Scientist: The surface in question is a helix and its neighbouring strands on an ASCH domain-containing protein from Lachnospiraceae. The binder is a nanobody, numbered sequentially along its chain.

Target: MLSERYTVSLFGIDSKYYTNEYVAYLWEQSANSEYENSGIFVTALIDINRLVCGEIRGCVLGETAHVITSTRNPAEVQSEEEYYTAFINVVSEVRQRIGNPNMTLIIERVEFYFFTQP

Starting nanobody: QLQLVETGGGLVKPGGSLRLSCVVSGFNIKNFRMAWVRQAPGKELEWVSDIHRVFGNAYYADSVKGRFTISTDNAKNTLYLQMSSLKPEDTAVYYCARTSFMSSTTYDYWGQGTQVTVSS

Co-folded model of the target and the binder:
């Protein structure tokens, strides 16, 4: 089924304090609130990555990227615009709580398949 | 249903000012990159300015920098373009448009446009 994947990178955040577990907690709180409002739960895979962006070229984004990936399950949410709106609401709240770091957002068209346990 | 309705156009002398308004219904403008795009007689569409209120920045075409200001009133779900120091080359139909969240170079909804004429 056709869908979209959202990839947010949040740069230069103190990963000792903003651990994978703590960011997952912040995300879940915001996603729960969005679910109560819109009926859409914005899922996330959360990774903390080493950033290499080139001090030699003047990059000042820091040494880490918190990478958050969310994909619309089209069987659960048919409207791409409603999922996008829910995603923006969750991302903006979490970003604010983390101190409004530099951020990129990548949105990609994807083929989505979900294989449940037999 | 989604609607974008532009108002505030008119005839103005060179050096004058106008404020364009775009009242939006059917979606929250704060969640999208909203744009002003204009089309002068016999010309291609020209991007003028855009803003994404959630992520914060306003951007301007070089031809209007320092003269035009884009803004929003989220409570009224309204986009504005304050135009100052108007020139005859600013004469165009001005459209309010929503930029596609899937492609930054496409617009998925448009208003009917408002005519701005800058003439002596």
């Amino acid at each position: 089924m056709l869908s979209e994947r959202y990839t947010v990178s949040l740069f230069g955040i103190d990963s000792k304090y903003y651990t994978n577990e703590y960011v997952a907690y912040l995300w879940e709180q915001s996603a729960n609130s969005e679910y109560e409002n819109s009926g859409i739960f914005v899922t996330a895979l959360i990774d903390i990555n080493r950033l290499v962006c080139g001090e030699i070229r003047g990059c000042v984004l820091g040494e880490t990227a918190h990478v958050i990936t969310s994909t619309r399950n089209p069987a659960e949410v048919q409207s791409e615009e409603e999922y996008y709106t829910a995603f923006i609401n969750v991302v903006s709240e979490v970003r604010q709580r983390i101190g409004n770091p530099n951020m990129t957002l990548i949105i990609e068209r994807v083929e989505f398949y979900f294989f449940t346990q037999p | 249903q989604l609607q974008l309705v532009e108002t505030g156009g008119g005839l103005v002398k060179p050096g004058g000012s106008l404020r364009l308004s775009c009242v939006v219904s059917g979606f929250n403008i704060k969640n999208f990159r909203m744009a002003w795009v204009r089309q002068a007689p016999g010309k291609e569409l020209e991007w003028v300015s855009d803003i994404h209120r959630v992520f914060g920045n306003a951007y301007y075409a070089d031809s209007v920098k320092g003269r035009f200001t884009i803004s929003t009133d989220n409570a009224k779900n309204t986009l504005y373009l304050q135009m100052s120091s108007l020139k005859p080359e600013d004469t165009a139909v001005y459209y309010c448009a929503r930029t596609s969240f899937m492609s930054s170079t496409t617009y998925d909804y448009w208003g009917q446009g408002t005519q701005v004429t800058v003439s002596s």

Colleague: Every structure and outcome we discuss is computed, and none comes from an experiment. The model cannot place the starting nanobody reliably.

Scientist: What does the replacement F101L, in its CDR3, do?

Colleague: It is expected to hurt. Neither version docks convincingly, so contacts cannot say why.

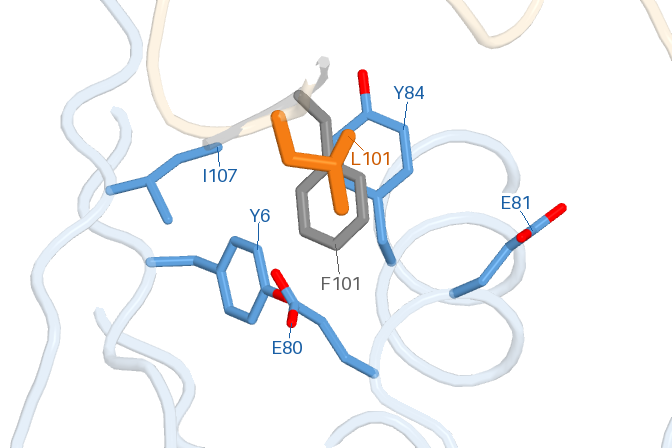
F101L, with the old side chain gray, the new one orange, and target residues including Glu80 and Tyr84 blue. Throughout, dashed lines are the polar contacts of just the one model drawn; the text goes by what most predictions agree on, which may be fewer bonds.

Scientist: And F32I in CDR1?

Colleague: That variant is a poorer predicted binder, again without a dependable pose to interpret.

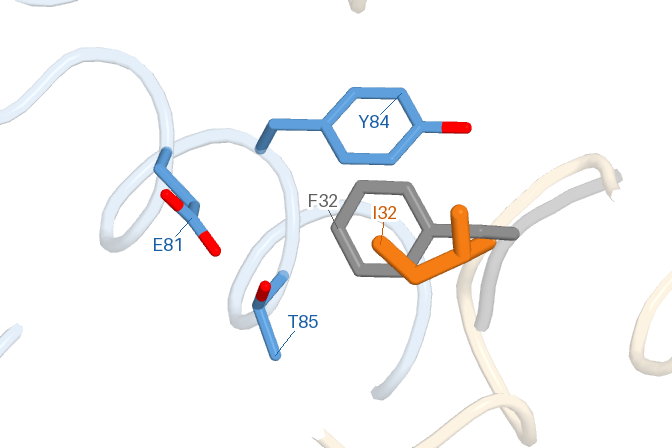
F32I with the target's Glu81, Tyr84 and Thr85.

Scientist: What about F55L in CDR2 together with F101P?

Colleague: The pair is predicted to impair binding. Placement stays uncertain, and neither replacement can be singled out.

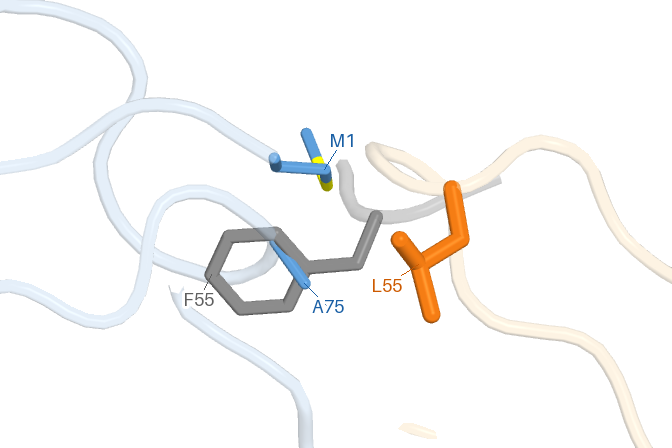
F55L with target Met1 and Ala75, the old binder laid onto the new pose.

Scientist: And N31D in CDR1 with F101W?

Colleague: Less likely to bind, by the model, with no trustworthy contacts to explain it. The starting design remains the parent.

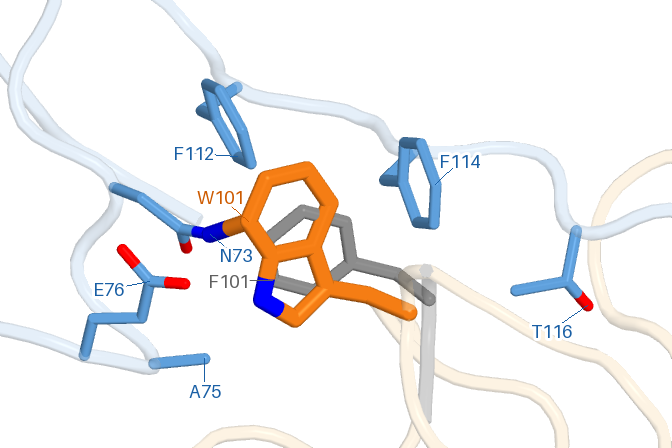
F101W with target Asn73, Phe112 and Phe114, the old binder superimposed on the new pose.

Scientist: How does V54A in CDR2 fare?

Colleague: It is expected to help, and this variant becomes the parent. A definite pose emerges, with binder Ala54 just grazing Ile88 and Ser92 on the target helix. Perhaps the smaller side chain lets the loop settle where branched valine would crowd it.

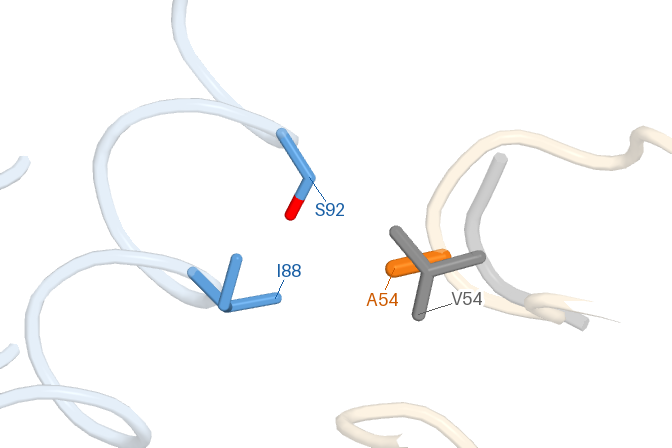
V54A with target Ile88 and Ser92.

Scientist: On that parent, what do K30H and F32R do?

Colleague: They make a far poorer predicted binder. In the parent's CDR1, Lys30 hydrogen-bonds to target Asn89, and Phe32 rests against target Glu81 and Tyr84. The variant has no reliable pose. Losing either interaction could matter.

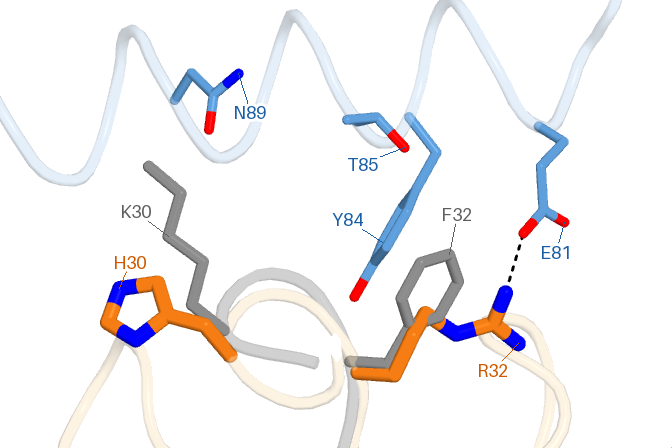
K30H and F32R with target Glu81, Tyr84, Thr85 and Asn89.

Scientist: What about M102F in CDR3?

Colleague: It is predicted to impair binding severely. Binder Met102 lies against the target's strand residues Ile107 and Arg109, and with phenylalanine the docking becomes uncertain. A flexible chain may suit that surface better than a rigid ring.

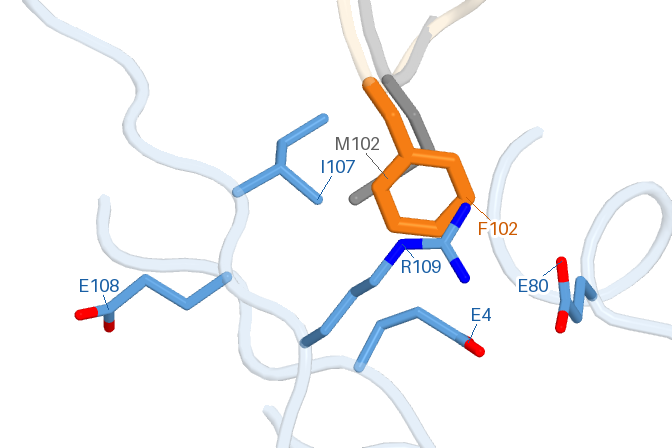
M102F with target residues including Ile107 and Arg109.

Scientist: And N31Y combined with M102W?

Colleague: Much less likely to bind, by the model. The parent's Asn31 sits against target Thr85 and Ile88 and hydrogen-bonds to Asn89, while its backbone bonds to target Tyr84. With both large rings, no clear pose survives. Either could be too bulky.

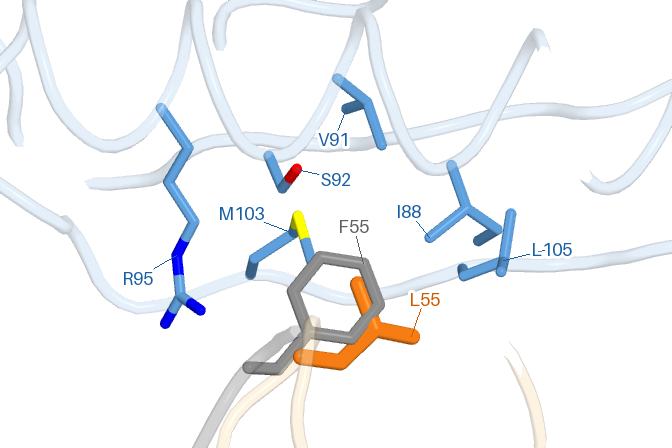
F55L, a separate replacement, with target Ile88, Val91, Ser92 and Met103.

Scientist: How does F55L paired with F101V compare with the same parent?

Colleague: It is expected to hurt badly. Binder Phe55 nestles among target Ile88, Val91, Ser92 and Met103, while binder Phe101 leans on target Glu80 and Tyr84. Without both rings the model cannot settle on a placement, plausibly because too much packing goes at once.

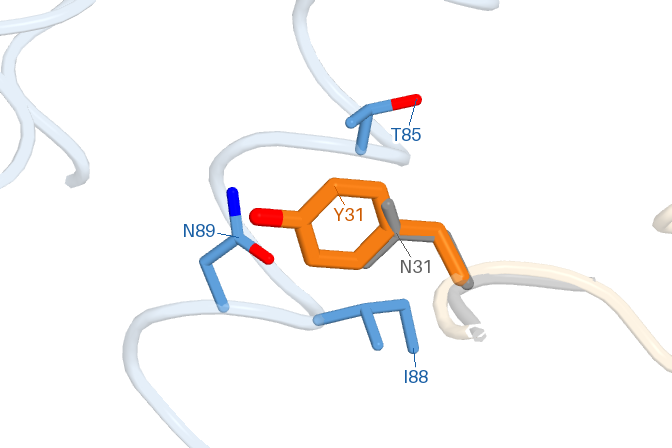
N31Y, from the N31Y and M102W variant laid onto the parent's pose, with target Thr85, Ile88 and Asn89.

Scientist: What happens with F27K in CDR1?

Colleague: Predicted binding is about unchanged, so the parent stays. Binder Phe27 only brushes target Glu81, and lysine finds no lasting partner, suggesting a peripheral position. Binder Asn31 gains a hydrogen bond to target Thr85's backbone, without evident benefit.

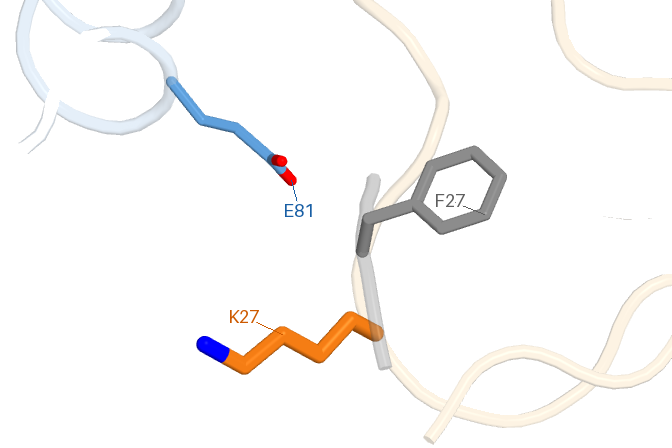
F27K with target Glu81.

Scientist: And G56L in CDR2?

Colleague: This is a better predicted binder and the new parent. Glycine makes no consistent contact, and leucine only just reaches Asn100 in a target loop. So faint a touch hardly explains the gain.

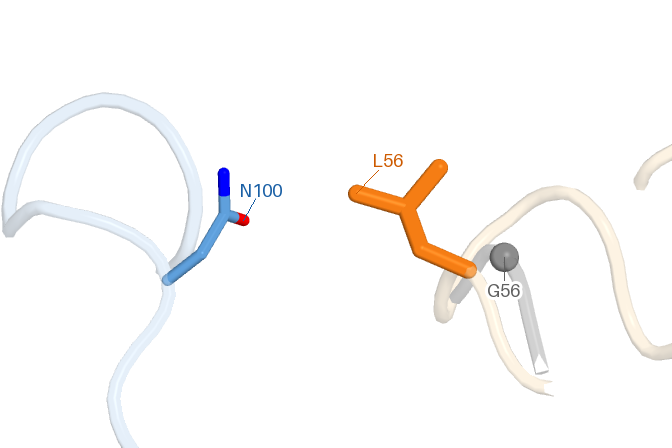
G56L with target Asn100.

Scientist: What does N31V do?

Colleague: It is predicted to improve binding and is carried forward. Binder Val31 gives up the hydrogen bond to target Asn89 but keeps the backbone bond to Tyr84 and the packing against Thr85 and Ile88. A compact nonpolar group apparently suits this patch of helix better than an amide, which costs more to strip of water.

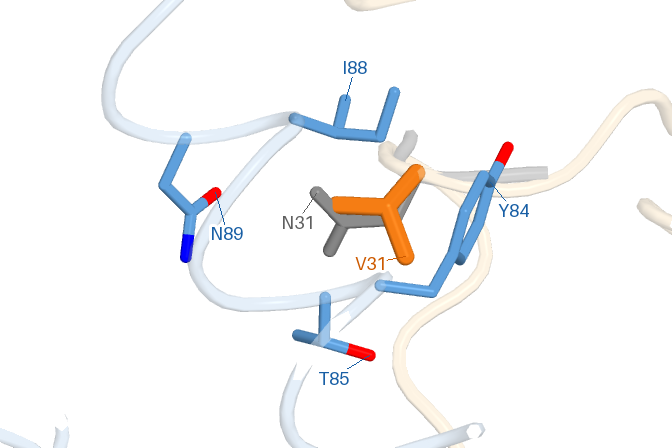
N31V with target Tyr84, Thr85, Ile88 and Asn89.

Scientist: How does M102F fare on this parent?

Colleague: It is expected to hurt and is dropped. The ring meets target Glu4, Ile107 and Arg109, just as methionine does, while binder Phe101 trades contact with target Glu81 for Ile107. The same partners at position 102 may conceal a poorer fit.

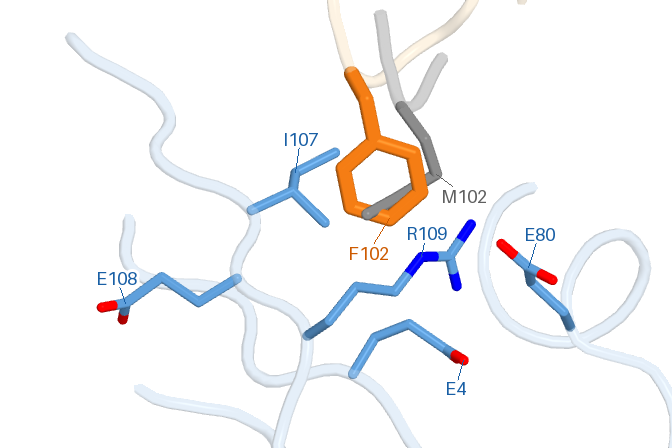
M102F with target Glu4, Ile107 and Arg109.

Scientist: And F32Y with L56V?

Colleague: By the model, that variant is less likely to bind. Binder Tyr32 still lies against target Tyr84 but hydrogen-bonds to Glu81 instead of packing there, and binder Val56 loses the light touch on target Asn100. Either change could be responsible.

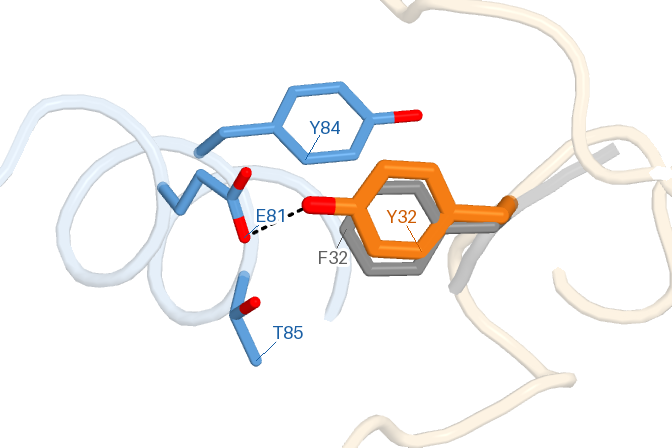
F32Y with target Glu81, Tyr84 and Thr85.

Scientist: What about F55M?

Colleague: A far poorer predicted binder. The parent's Phe55 spans target Ile88, Val91, Ser92 and Met103, with a backbone hydrogen bond to Arg95. Methionine leaves the pose unresolved. It is also hydrophobic, so shape or rigidity probably matters here.

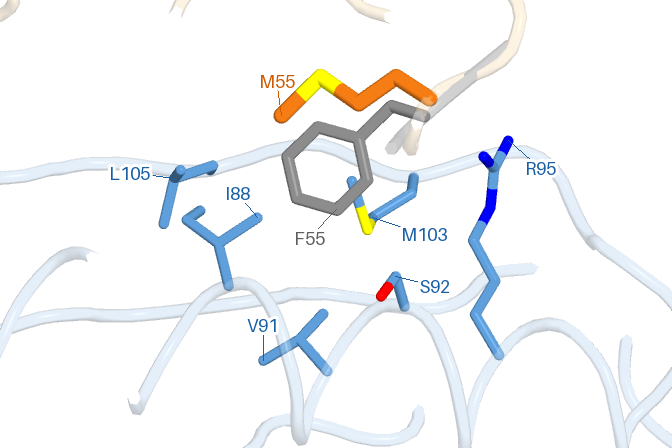
F55M laid onto the parent's pose, with target Ile88, Val91, Arg95 and Met103.

Scientist: And F101V with T105D, both in CDR3?

Colleague: Together they are predicted to impair binding. Binder Phe101 covers target Glu80, Glu81 and Tyr84, whereas valine reaches only Tyr84. Binder position 105 has no stable contact either way, and binder Met102 exchanges target Glu4 for Glu108. Lost packing may be the cost, or added negative charge near an acidic surface.

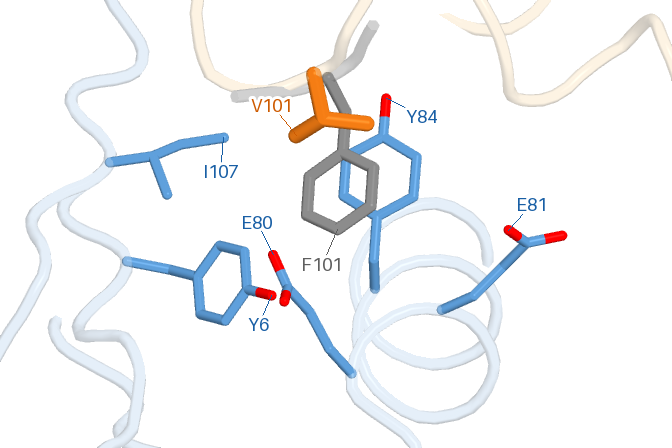
F101V with target Glu80, Glu81 and Tyr84.

Scientist: What does F101Y do?

Colleague: It leaves predicted binding much the same, and the parent keeps phenylalanine. Tyrosine retains packing against target Glu80 and Tyr84, swaps Glu81 for Ile107, and hydrogen-bonds to Glu80. Meanwhile binder His52 loses its hydrogen bond to target Tyr84, and binder Met102 leaves target Glu4. Gains and losses may cancel.

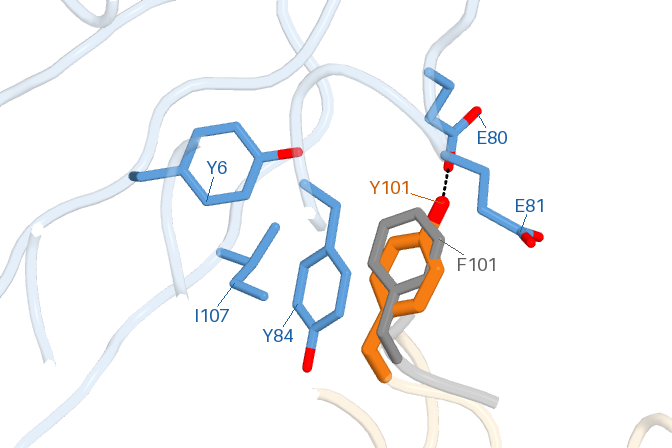
F101Y with target Glu80, Tyr84 and Ile107.

Scientist: And H52W with F55L, both in CDR2?

Colleague: This variant is more likely to bind, by the model, and both replacements are kept. Binder Trp52 preserves histidine's hydrogen bond to target Tyr84 and adds packing against Tyr84 and Leu105. Binder Leu55 keeps the backbone bond to target Arg95 and the contact with Met103, but loses Ile88, Val91 and Ser92. The broad indole may compensate for the smaller leucine, though neither replacement appears alone.

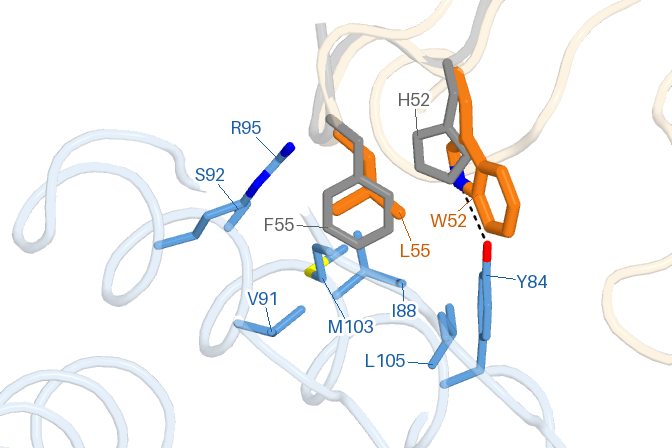
H52W and F55L with target Tyr84, Arg95, Met103 and Leu105.

Scientist: Which design is best overall?

Colleague: That one, carrying N31V, H52W, V54A, F55L and G56L. It is a far better predicted binder than the start, with a confidently modelled interface.

Final nanobody: QLQLVETGGGLVKPGGSLRLSCVVSGFNIKVFRMAWVRQAPGKELEWVSDIWRALLNAYYADSVKGRFTISTDNAKNTLYLQMSSLKPEDTAVYYCARTSFMSSTTYDYWGQGTQVTVSS

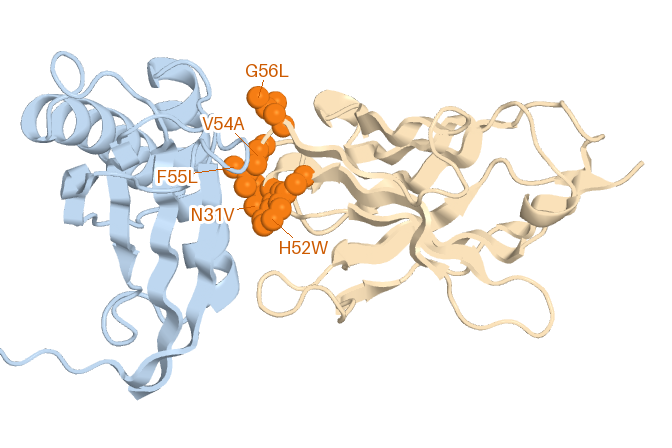
The final complex, with the target pale blue, the binder pale orange, and side chains differing from the start as orange spheres.

Scientist: So what does this target want from a binder?

Colleague: The predictions favor surrounding target Tyr84 with a compact nonpolar side chain at binder position 31 and aromatics at 32, 52 and 101, with Trp52 also supplying a hydrogen bond. Binder Arg98 forms a salt bridge with target Glu81, although no variant probes it. On the strands, they favor the binder's flexible Met102 against target Ile107 and Arg109, and its Phe55, or Leu55 alongside Trp52, against target Met103. Alanine at binder position 54 and leucine at 56 are preferred despite scant contact.

They argue against large rings at binder position 102, methionine at 55, and aliphatic replacements for the rings at 32 and 101. Nor is a new hydrogen bond a dependable gain: on this surface, predicted binding seems to depend more on how well the side chains fit.